The nanobody covers a patch on a Sphingomonadales protein annotated as "twin-arginine translocation pathway signal". The patch is made of two loop segments and the end of a helix with the loop that follows it, and it mixes exposed tryptophans and valines with charged side chains. All structures here are predicted, and every verdict on binding is computed from them rather than measured. Residues are numbered sequentially along each chain, not by an antibody scheme.

Target sequence: MWRRDIAGIADFGVHSSVPRFHFANIEAGTVKSFLVAHGTGSDPEHDGWLNDFSNVPGSNATSRGAYVTYEWYKGKYGTSIRLGGLDDDNSNALPRYIVAHPAEYATKAHVEKWGRLGRSNGCFAMDPADFNEALWHLSGGRLLYADKLGIG

Starting nanobody: QVQLVESGGGLVQAGGSLRLSCTASGRTFRILSMAWFRQAPGKERDRVSAINWITGETWYHDSVKGRFTISRDNAKNTVYLQMNSLKPEDTAVYYCAAVARDLSNPSVVRQYWGQGTQVTVSS

Backbone model:
Amino acid sequence: MWRRDIAGIADFGVHSSVPRFHFANIEAGTVKSFLVAHGTGSDPEHDGWLNDFSNVPGSNATSRGAYVTYEWYKGKYGTSIRLGGLDDDNSNALPRYIVAHPAEYATKAHVEKWGRLGRSNGCFAMDPADFNEALWHLSGGRLLYADKLGIG
Amino acid sequence: QVQLVESGGGLVQAGGSLRLSCTASGRTFRILSMAWFRQAPGKERDRVSAINWITGETWYHDSVKGRFTISRDNAKNTVYLQMNSLKPEDTAVYYCAAVARDLSNPSVVRQYWGQGTQVTVSS
Repeated sequence: MWRRDIAGIADFGVHSSVPRFHFANIEAGTVKSFLVAHGTGSDPEHDGWLNDFSNVPGSNATSRGAYVTYEWYKGKYGTSIRLGGLDDDNSNALPRYIVAHPAEYATKAHVEKWGRLGRSNGCFAMDPADFNEALWHLSGGRLLYADKLGIG
Repeated sequence: QVQLVESGGGLVQAGGSLRLSCTASGRTFRILSMAWFRQAPGKERDRVSAINWITGETWYHDSVKGRFTISRDNAKNTVYLQMNSLKPEDTAVYYCAAVARDLSNPSVVRQYWGQGTQVTVSS
């Protein structure tokens, strides 16, 4: 699963309240894991377990597959990273404006109150406390992989 | 550390019913969510039903809606799955999953799995 060119792995087979976005330091042999939300279209009943992925524009669902990271930009939620889809299952990521970004509904405090994260419109929304570190892993031309993997 | 113990599986004829139970035990934890998954031979493990321990909200896979009911006993840290109108397609190993916060180290939330219980529905 881990490859030298993969910066991050999002395991959407795990409940949203568990750190499930994994970033490897291959030289050090370590993994850091952070919270990441999924889209409303992937969990319409909002129980924190992702049901389905979708590539359909307007679905507000998370898409599975490999992504390449593009440039940072200043967005509504702060510094964000644009994502391009590399598979048929996520080929609409750029035209759907799928990005990685910080969000208050993706925080540990939100989990404490609700037992799960909030949901995005399909973006990889993360705890602001973790996002600056994630930016280093996801900077320009890196690979991100998302699926139901069960790696914990 | 949380341990999950399932019970209630077995052999039943189509149209019959079974009730699965799963109890979470261990030291100083709080459950956030519990769920039932199943895995048929040669297939991937699929989520059947789930319950948010904080809000009480439930979820059901479309293939089991109207036939299966998830419920809980908060005092016993136990989740139940009432399975009615069983079909041969429901044959699988059923696994309990729990998401729990460590109250001794509240930044730690983990997902745990039970060992599974076999459900076999004969035609």

In the starting model, target W49 is surrounded by binder S33, A35, F37, R47, V99 and Q111. Binder V99, V109 and Q111, all in CDR3, also lie along the target loop that bears V14, H15 and V18. In CDR2, N52 and I54 meet target W114 and G115, while W59 rests on target E45, D47 and N51. The framework residues R47 and K65 form salt bridges with target D47 and E45, respectively. Each mutant is made from the running best, initially this design, and is compared with it.

R101Q, in CDR3, gives a predicted gain in binding. The arginine only grazes K108, V111 and E112 on the target helix, whereas the glutamine forms a hydrogen bond with E112. Binder W113 also comes to rest against target I151. A shorter, neutral side chain may suit this spot because it can engage the glutamate without bringing a positive charge near target K108. The mutant becomes the running best.

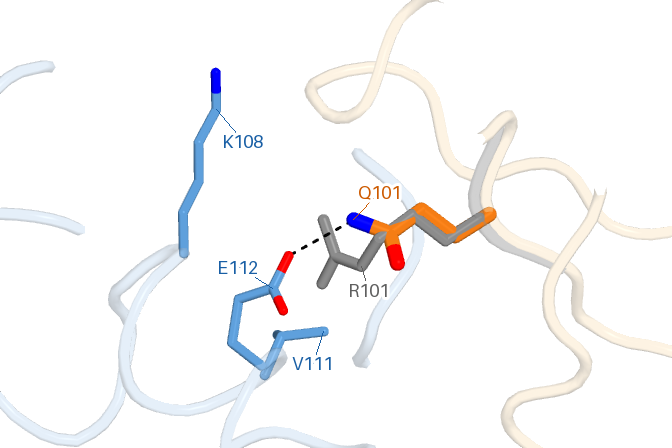
R101Q beside target K108, V111 and E112, with the old side chain in gray, the new one in orange and target residues in blue. Only one of the repeated predictions is pictured each time, with dashes for its possible hydrogen bonds; the description keeps to bonds found in a majority of the models.

A35V, in CDR1, causes a large predicted loss. Valine lies against target W49 as alanine does, but binder V99 loses its contact with W49 and binder S33 its contact with target H15. The salt bridge from binder K65 to target E45, missing in the running best, returns without making up the difference. The two extra methyl groups probably crowd the tryptophan and disturb the fit around it. A35 is kept.

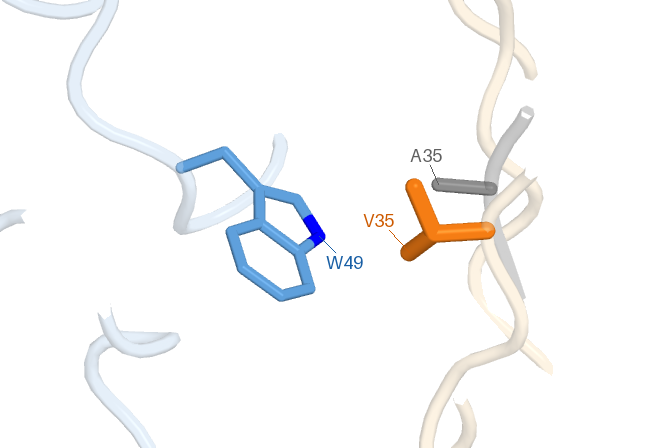
A35V with target W49.

L32Q/W59Q/Q111S is predicted to bind far more weakly, and the model cannot place it reliably on the target. In the running best, L32 lies against target G115, W59 covers target E45, D47 and N51, and Q111 contacts target V14 and W49 while hydrogen bonding to the H15 backbone. The substitutions remove bulk or nonpolar surface from all three CDRs at once, so the loss cannot be assigned to any one of them. None is carried forward.

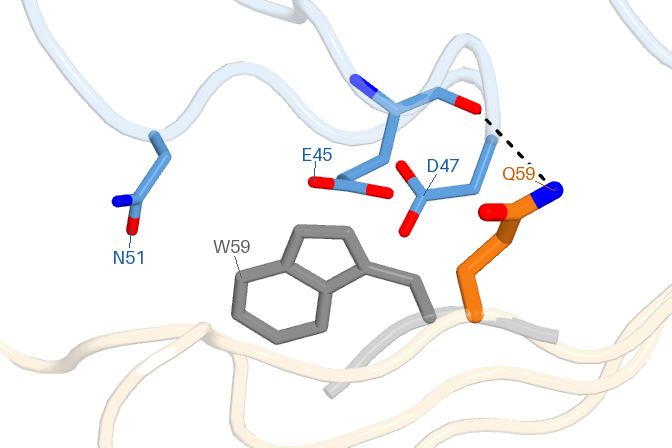
W59Q with target E45, D47 and N51.

R30D/L32S/S107M also brings a large predicted loss, with no dependable binding mode. Beforehand, binder R30 forms a salt bridge with target E112, L32 rests on target G115, and S107 just brushes target K108. An aspartate at position 30 would face a like charge, and a serine at 32 offers little surface for packing. Either could contribute, though this mutant does not separate them from each other or from S107M. It is set aside.

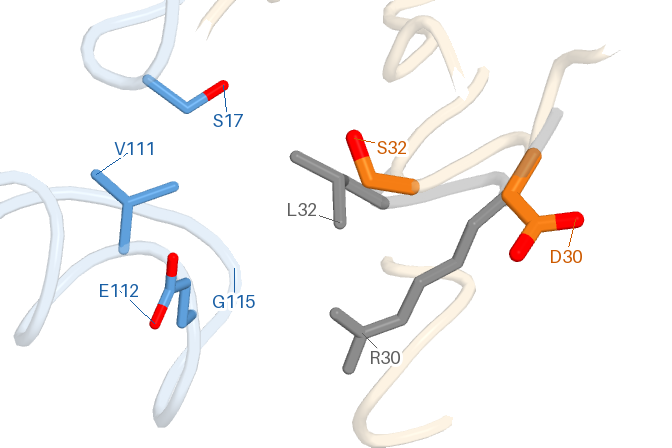
L32S and R30D with target S17, V111, E112 and G115.

With Q111L alone, predicted binding falls sharply and the nanobody's position becomes uncertain. The CDR3 glutamine does two jobs, lying against target V14 and W49 and hydrogen bonding to the backbone of target H15. Leucine could supply nonpolar contact, but it branches closer to the main chain and has no polar tip. The result suggests that the amide, or the reach of the side chain that carries it, matters even among these hydrophobic neighbors. Q111 stays.

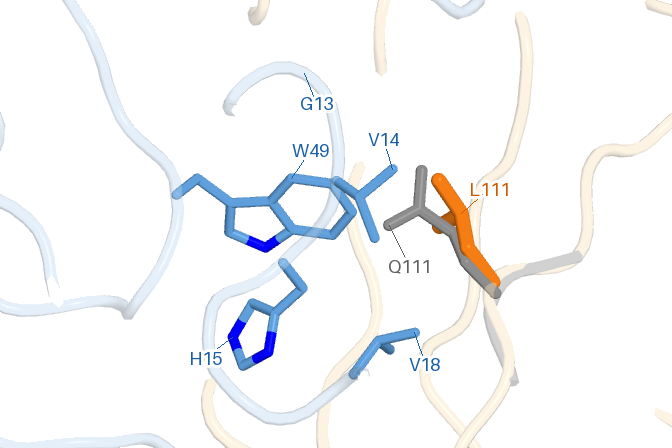
Q111L laid onto the earlier design's pose, with target G13, V14, H15, V18 and W49.

L32Q, now on its own, is predicted to bind more weakly. The leucine's packing on target G115 gives way to glancing contacts with target S17 and V111. Binder R30 loses its salt bridge to target E112, and binder S33 and W59 lose contact with target H15 and N51, respectively. Gains between binder T55 and target W114, and between binder K65 and target E45, do not compensate. Glycine leaves the target backbone exposed, and a nonpolar side chain may settle on it better than an amide does. The leucine is retained.

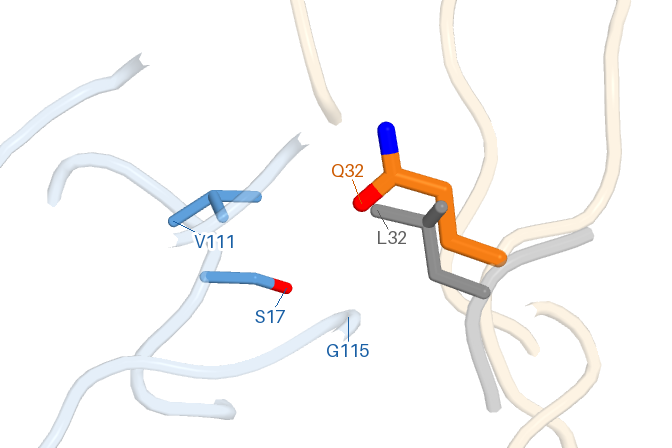
L32Q with target S17, V111 and G115.

L32S likewise gives a predicted loss and is dropped. Serine makes no persistent contact with the target, and binder I54 no longer rests on target G115. As with glutamine at this position, binder R30 parts from target E112 and binder S33 from target H15. Because two polar replacements of different size disturb the same neighbors, L32 probably helps to hold CDR1 in place, in addition to touching the target itself.

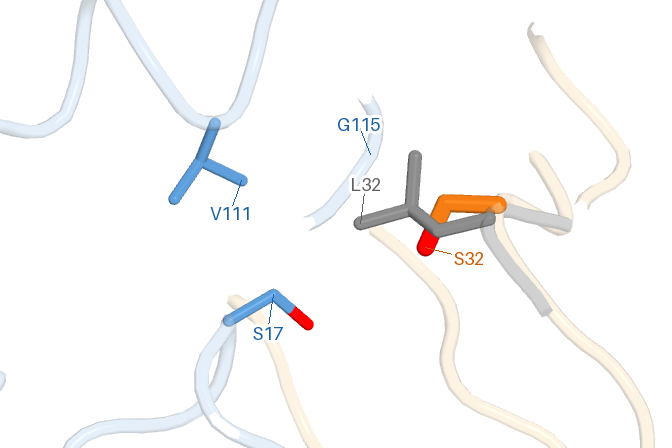
L32S with target S17, V111 and G115.

R110V, in CDR3, leads to a large predicted loss and leaves the complex without a well-defined arrangement. The arginine makes only slight contact with target V18, so the contacts do not explain an effect of this size. It may support the conformation of CDR3, which a β-branched valine could alter, but that is conjecture. R110 is kept.

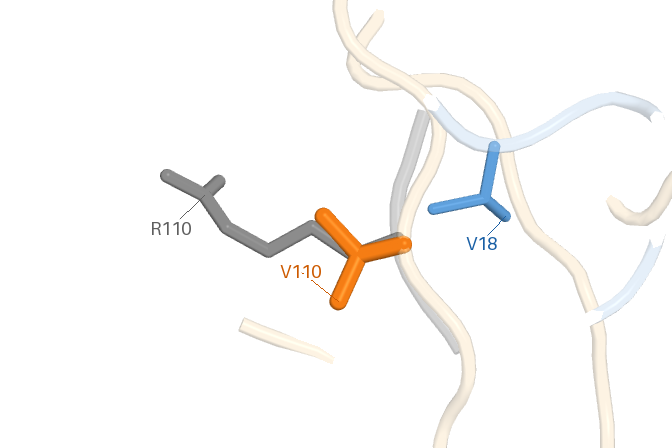
R110V laid onto the earlier design's pose, with target V18.

V99S is predicted to bind much more weakly, again with no reliable placement. The CDR3 valine lies against both target H15 and target W49, linking two loops of the site. Serine is smaller and polar, so it would be expected to leave a gap beside these rings and to put a hydroxyl where nonpolar surface had been. The running best keeps V99.

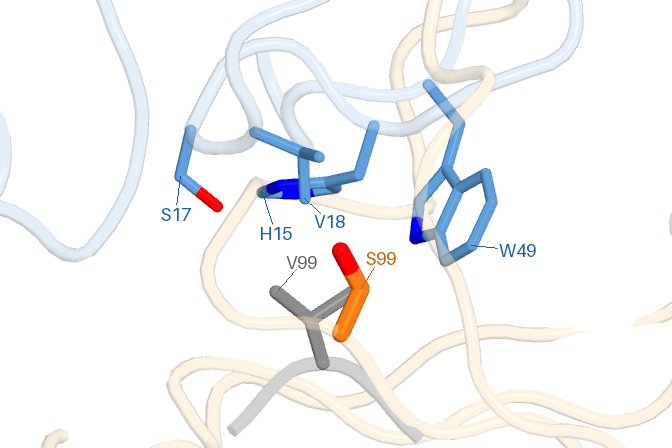
V99S laid onto the earlier design's pose, with target H15, S17, V18 and W49.

For R30H/V109W/R110V the outcome is a large predicted loss, and the model finds no convincing complex. Histidine is shorter than arginine and mostly uncharged, making it a poor replacement in the salt bridge to target E112. Tryptophan is much bulkier than the valine that fits against target S17 and V18. However, R110V, next to target V18, already gives a large predicted loss by itself, so little can be concluded about the other two substitutions. All three are discarded.

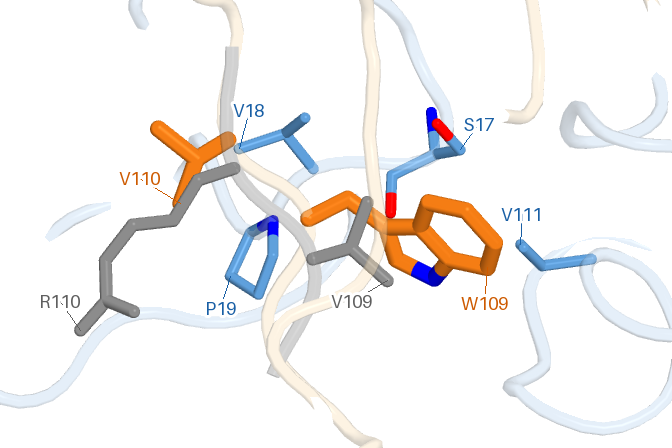
V109W and R110V laid onto the earlier design's pose, with target S17, V18, P19 and V111.

R30S alone greatly weakens predicted binding, and the nanobody no longer docks in a dependable way. Serine has neither the length nor the charge to reproduce the arginine's salt bridge with target E112. This single substitution points to the ion pair as an anchor for CDR1 on the target helix, consistent with the predicted losses of the earlier combinations that replace R30. The arginine stays.

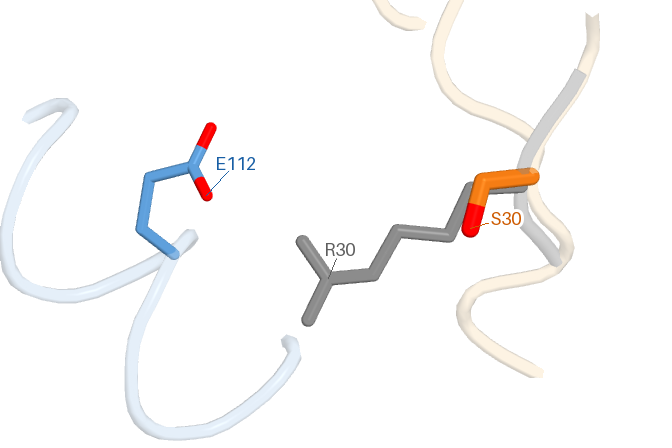
R30S laid onto the earlier design's pose, with target E112.

I54V/T58I/S107D is predicted to bind more tightly. In CDR2, V54 preserves the isoleucine's packing on target W114 and G115, and I58 lightly touches target E45, where threonine had no lasting contact. In CDR3, D107 only brushes target K108, as serine did, though its charge complements the lysine. The clearest additions involve unchanged residues: binder T55 now lies against target W114, and binder E57 forms a salt bridge with target R116. CDR2 may be seating more closely, but no one substitution can be credited. All three join R101Q in the running best.

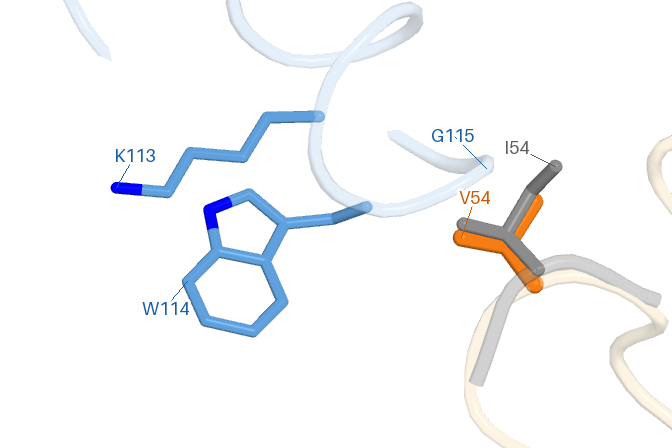
I54V with target K113, W114 and G115.

N52W/V54Y/Q111F produces a large predicted loss and cannot be positioned with any certainty. The aromatic side chains replace an asparagine that hydrogen bonds to the backbone of target W114, a valine that fits against target W114 and G115, and a glutamine that hydrogen bonds to the backbone of target H15. Crowding and lost hydrogen bonds are both plausible causes, and Q111F removes the same amide as Q111L. The mutant is not kept.

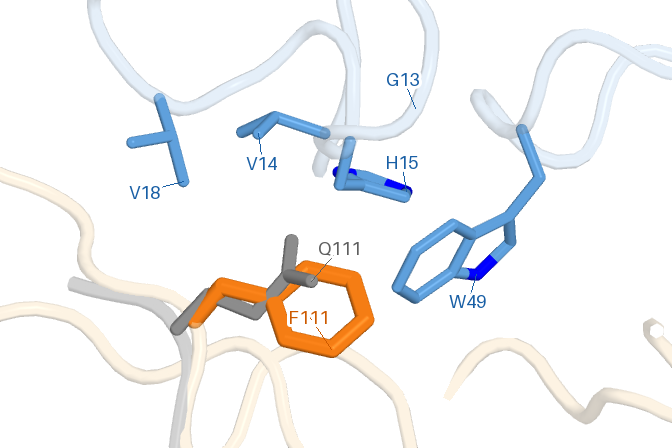
Q111F laid onto the earlier design's pose, with target G13, V14, H15, V18 and W49.

R30N/V54R/D107L is predicted to bind far more weakly. Binder R30 engages both the side chain and the backbone of target E112, whereas N30 makes no stable contact. The new R54 takes over both interactions and still lies on target W114 and G115, while L107 rests against target K108, which aspartate only grazed. These contacts look reasonable and do not readily account for the loss. One reading is that an arginine reaching E112 from CDR2 cannot replace one that anchors CDR1, though V54R or D107L may carry a cost of its own. The running best is unchanged.

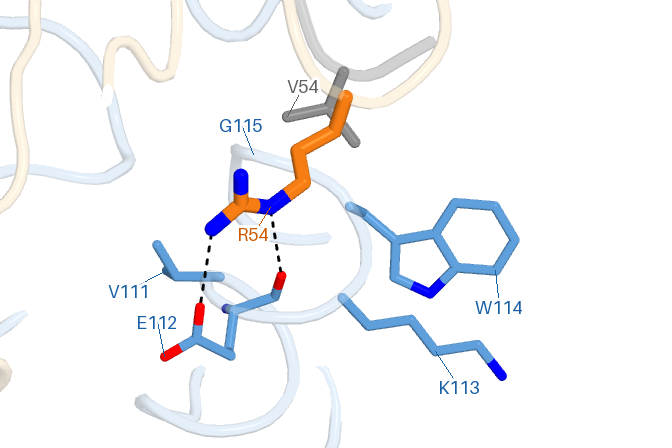
V54R with target V111, E112, K113, W114 and G115.

S33V/V99I/R110Y gives a large predicted loss and is rejected. The nanobody is modelled in a different pose, in which positions 33 and 99 leave target H15 and W49: V33 lies on target I26 and I99 on target V31. Y110 skims target G29, where the arginine skimmed target V18. Enlarging two residues beside the same rings may overfill the original site, and replacing R110 may also matter. The new contacts belong to another surface and say little about how each substitution would fit the original one.

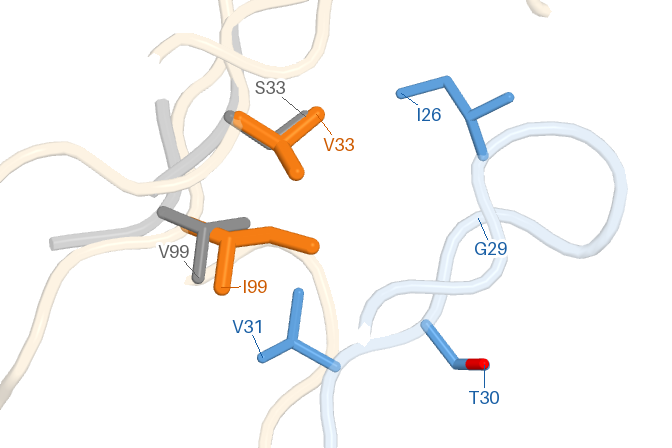
V99I and S33V with target I26, G29, T30 and V31, the earlier binder laid onto the mutant's pose.

R30G/S33R/R110Y is predicted to bind much more weakly, with no settled position on the target. Glycine removes the side chain that holds target E112. At position 33, a long, charged arginine would have to fit where a small serine touches target H15 and hydrogen bonds to target W49. R110, at the edge of target V18, is replaced as well. Losing R30 could be enough, judging by R30S, so the other effects remain unresolved. None of the three is adopted.

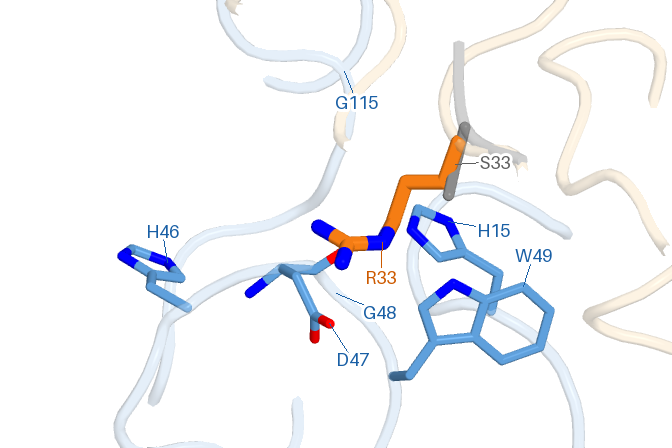
S33R laid onto the earlier design's pose, with target H15, H46, D47, G48, W49 and G115.

S33V by itself yields a predicted gain. Serine touches target H15 and hydrogen bonds to target W49, whereas valine packs against both rings, and binder Q111 now supplies a hydrogen bond to W49. Binder W59 and K65 gain a hydrogen bond and a salt bridge, respectively, to target E45. In exchange, binder R47 loses its hydrogen bond to the target L50 backbone, and W59 leaves target N51. A small nonpolar side chain seems to fill this space better than a hydroxyl. The earlier loss with S33V/V99I/R110Y therefore probably stems from the other substitutions or from the combination. S33V enters the running best.

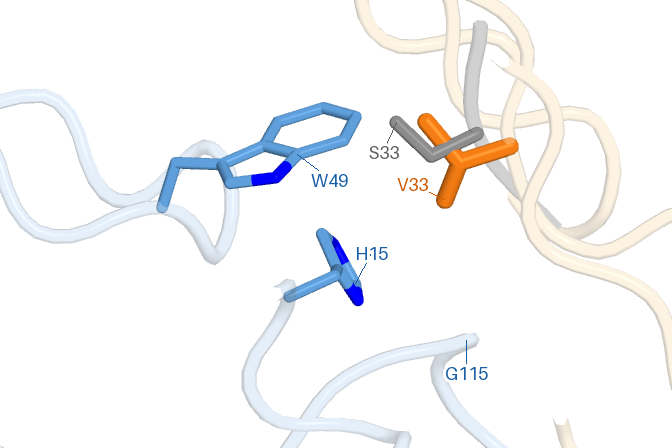
S33V with target H15, W49 and G115.

L32F/N52Y/R110Y results in a large predicted loss, and no trustworthy complex emerges. In the running best, L32 lightly touches target S17, V111 and G115, N52 hydrogen bonds to the backbone of target W114, and R110 grazes target V18. Tyrosine at 52 would be unlikely to preserve that close backbone contact, and the added rings may crowd the interface, but their separate effects are unknown. The mutant is set aside.

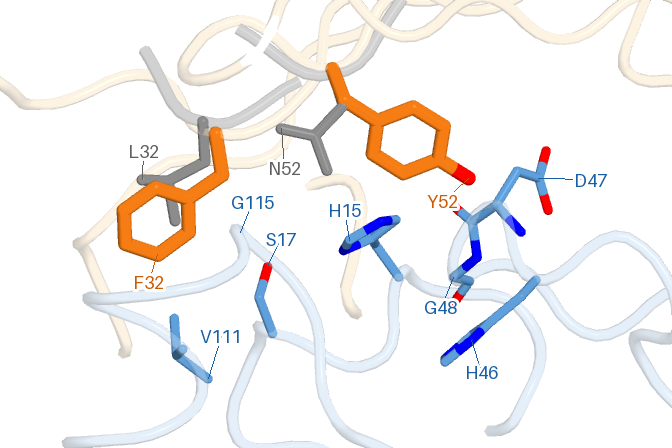
N52Y and L32F laid onto the earlier design's pose, with target H15, S17, H46, D47, G48, V111 and G115.

The best design overall is S33V/I54V/T58I/R101Q/S107D. It is predicted to bind far more tightly than the starting nanobody, and its interface is modelled with confidence. In this model binder D107 packs against target K108 and forms a salt bridge with it.

Final nanobody: QVQLVESGGGLVQAGGSLRLSCTASGRTFRILVMAWFRQAPGKERDRVSAINWVTGEIWYHDSVKGRFTISRDNAKNTVYLQMNSLKPEDTAVYYCAAVAQDLSNPDVVRQYWGQGTQVTVSS

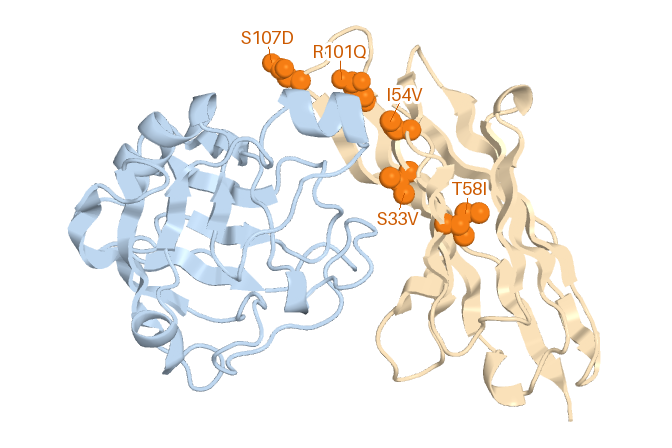
The whole final complex, with the target in pale blue, the binder in pale orange and the side chains that differ from the start as orange spheres.

The predictions favor a binder that encloses target W49 and the adjacent H15 with small nonpolar side chains of closely matched size: valine at 33 and 99, and alanine rather than valine at 35. Glutamine is favored at 111, where it combines packing with hydrogen bonds to the same two target residues. At the target helix, the models prefer arginine at 30 and glutamine at 101, both directed at E112. They also prefer leucine to a polar residue at 32, and arginine to valine at 110, although neither makes much direct contact in the final design.

Other features are present in the best design but are not tested singly. Binder N52, V54 and T55 hold the target loop at W114 and G115, binder F37, W59 and V109 add packing, and binder R47, K65, E57 and D107 pair with target D47, E45, R116 and K108, respectively. The predictions argue against removing the arginine at 30, making 32 or 99 polar, enlarging 35, or giving up the amide at 111. Every combination that introduces an aromatic ring is also predicted to bind far more weakly, although the rings cannot be blamed individually. The predicted gains on this surface come from modest changes in size, polarity and charge that leave these anchors in place.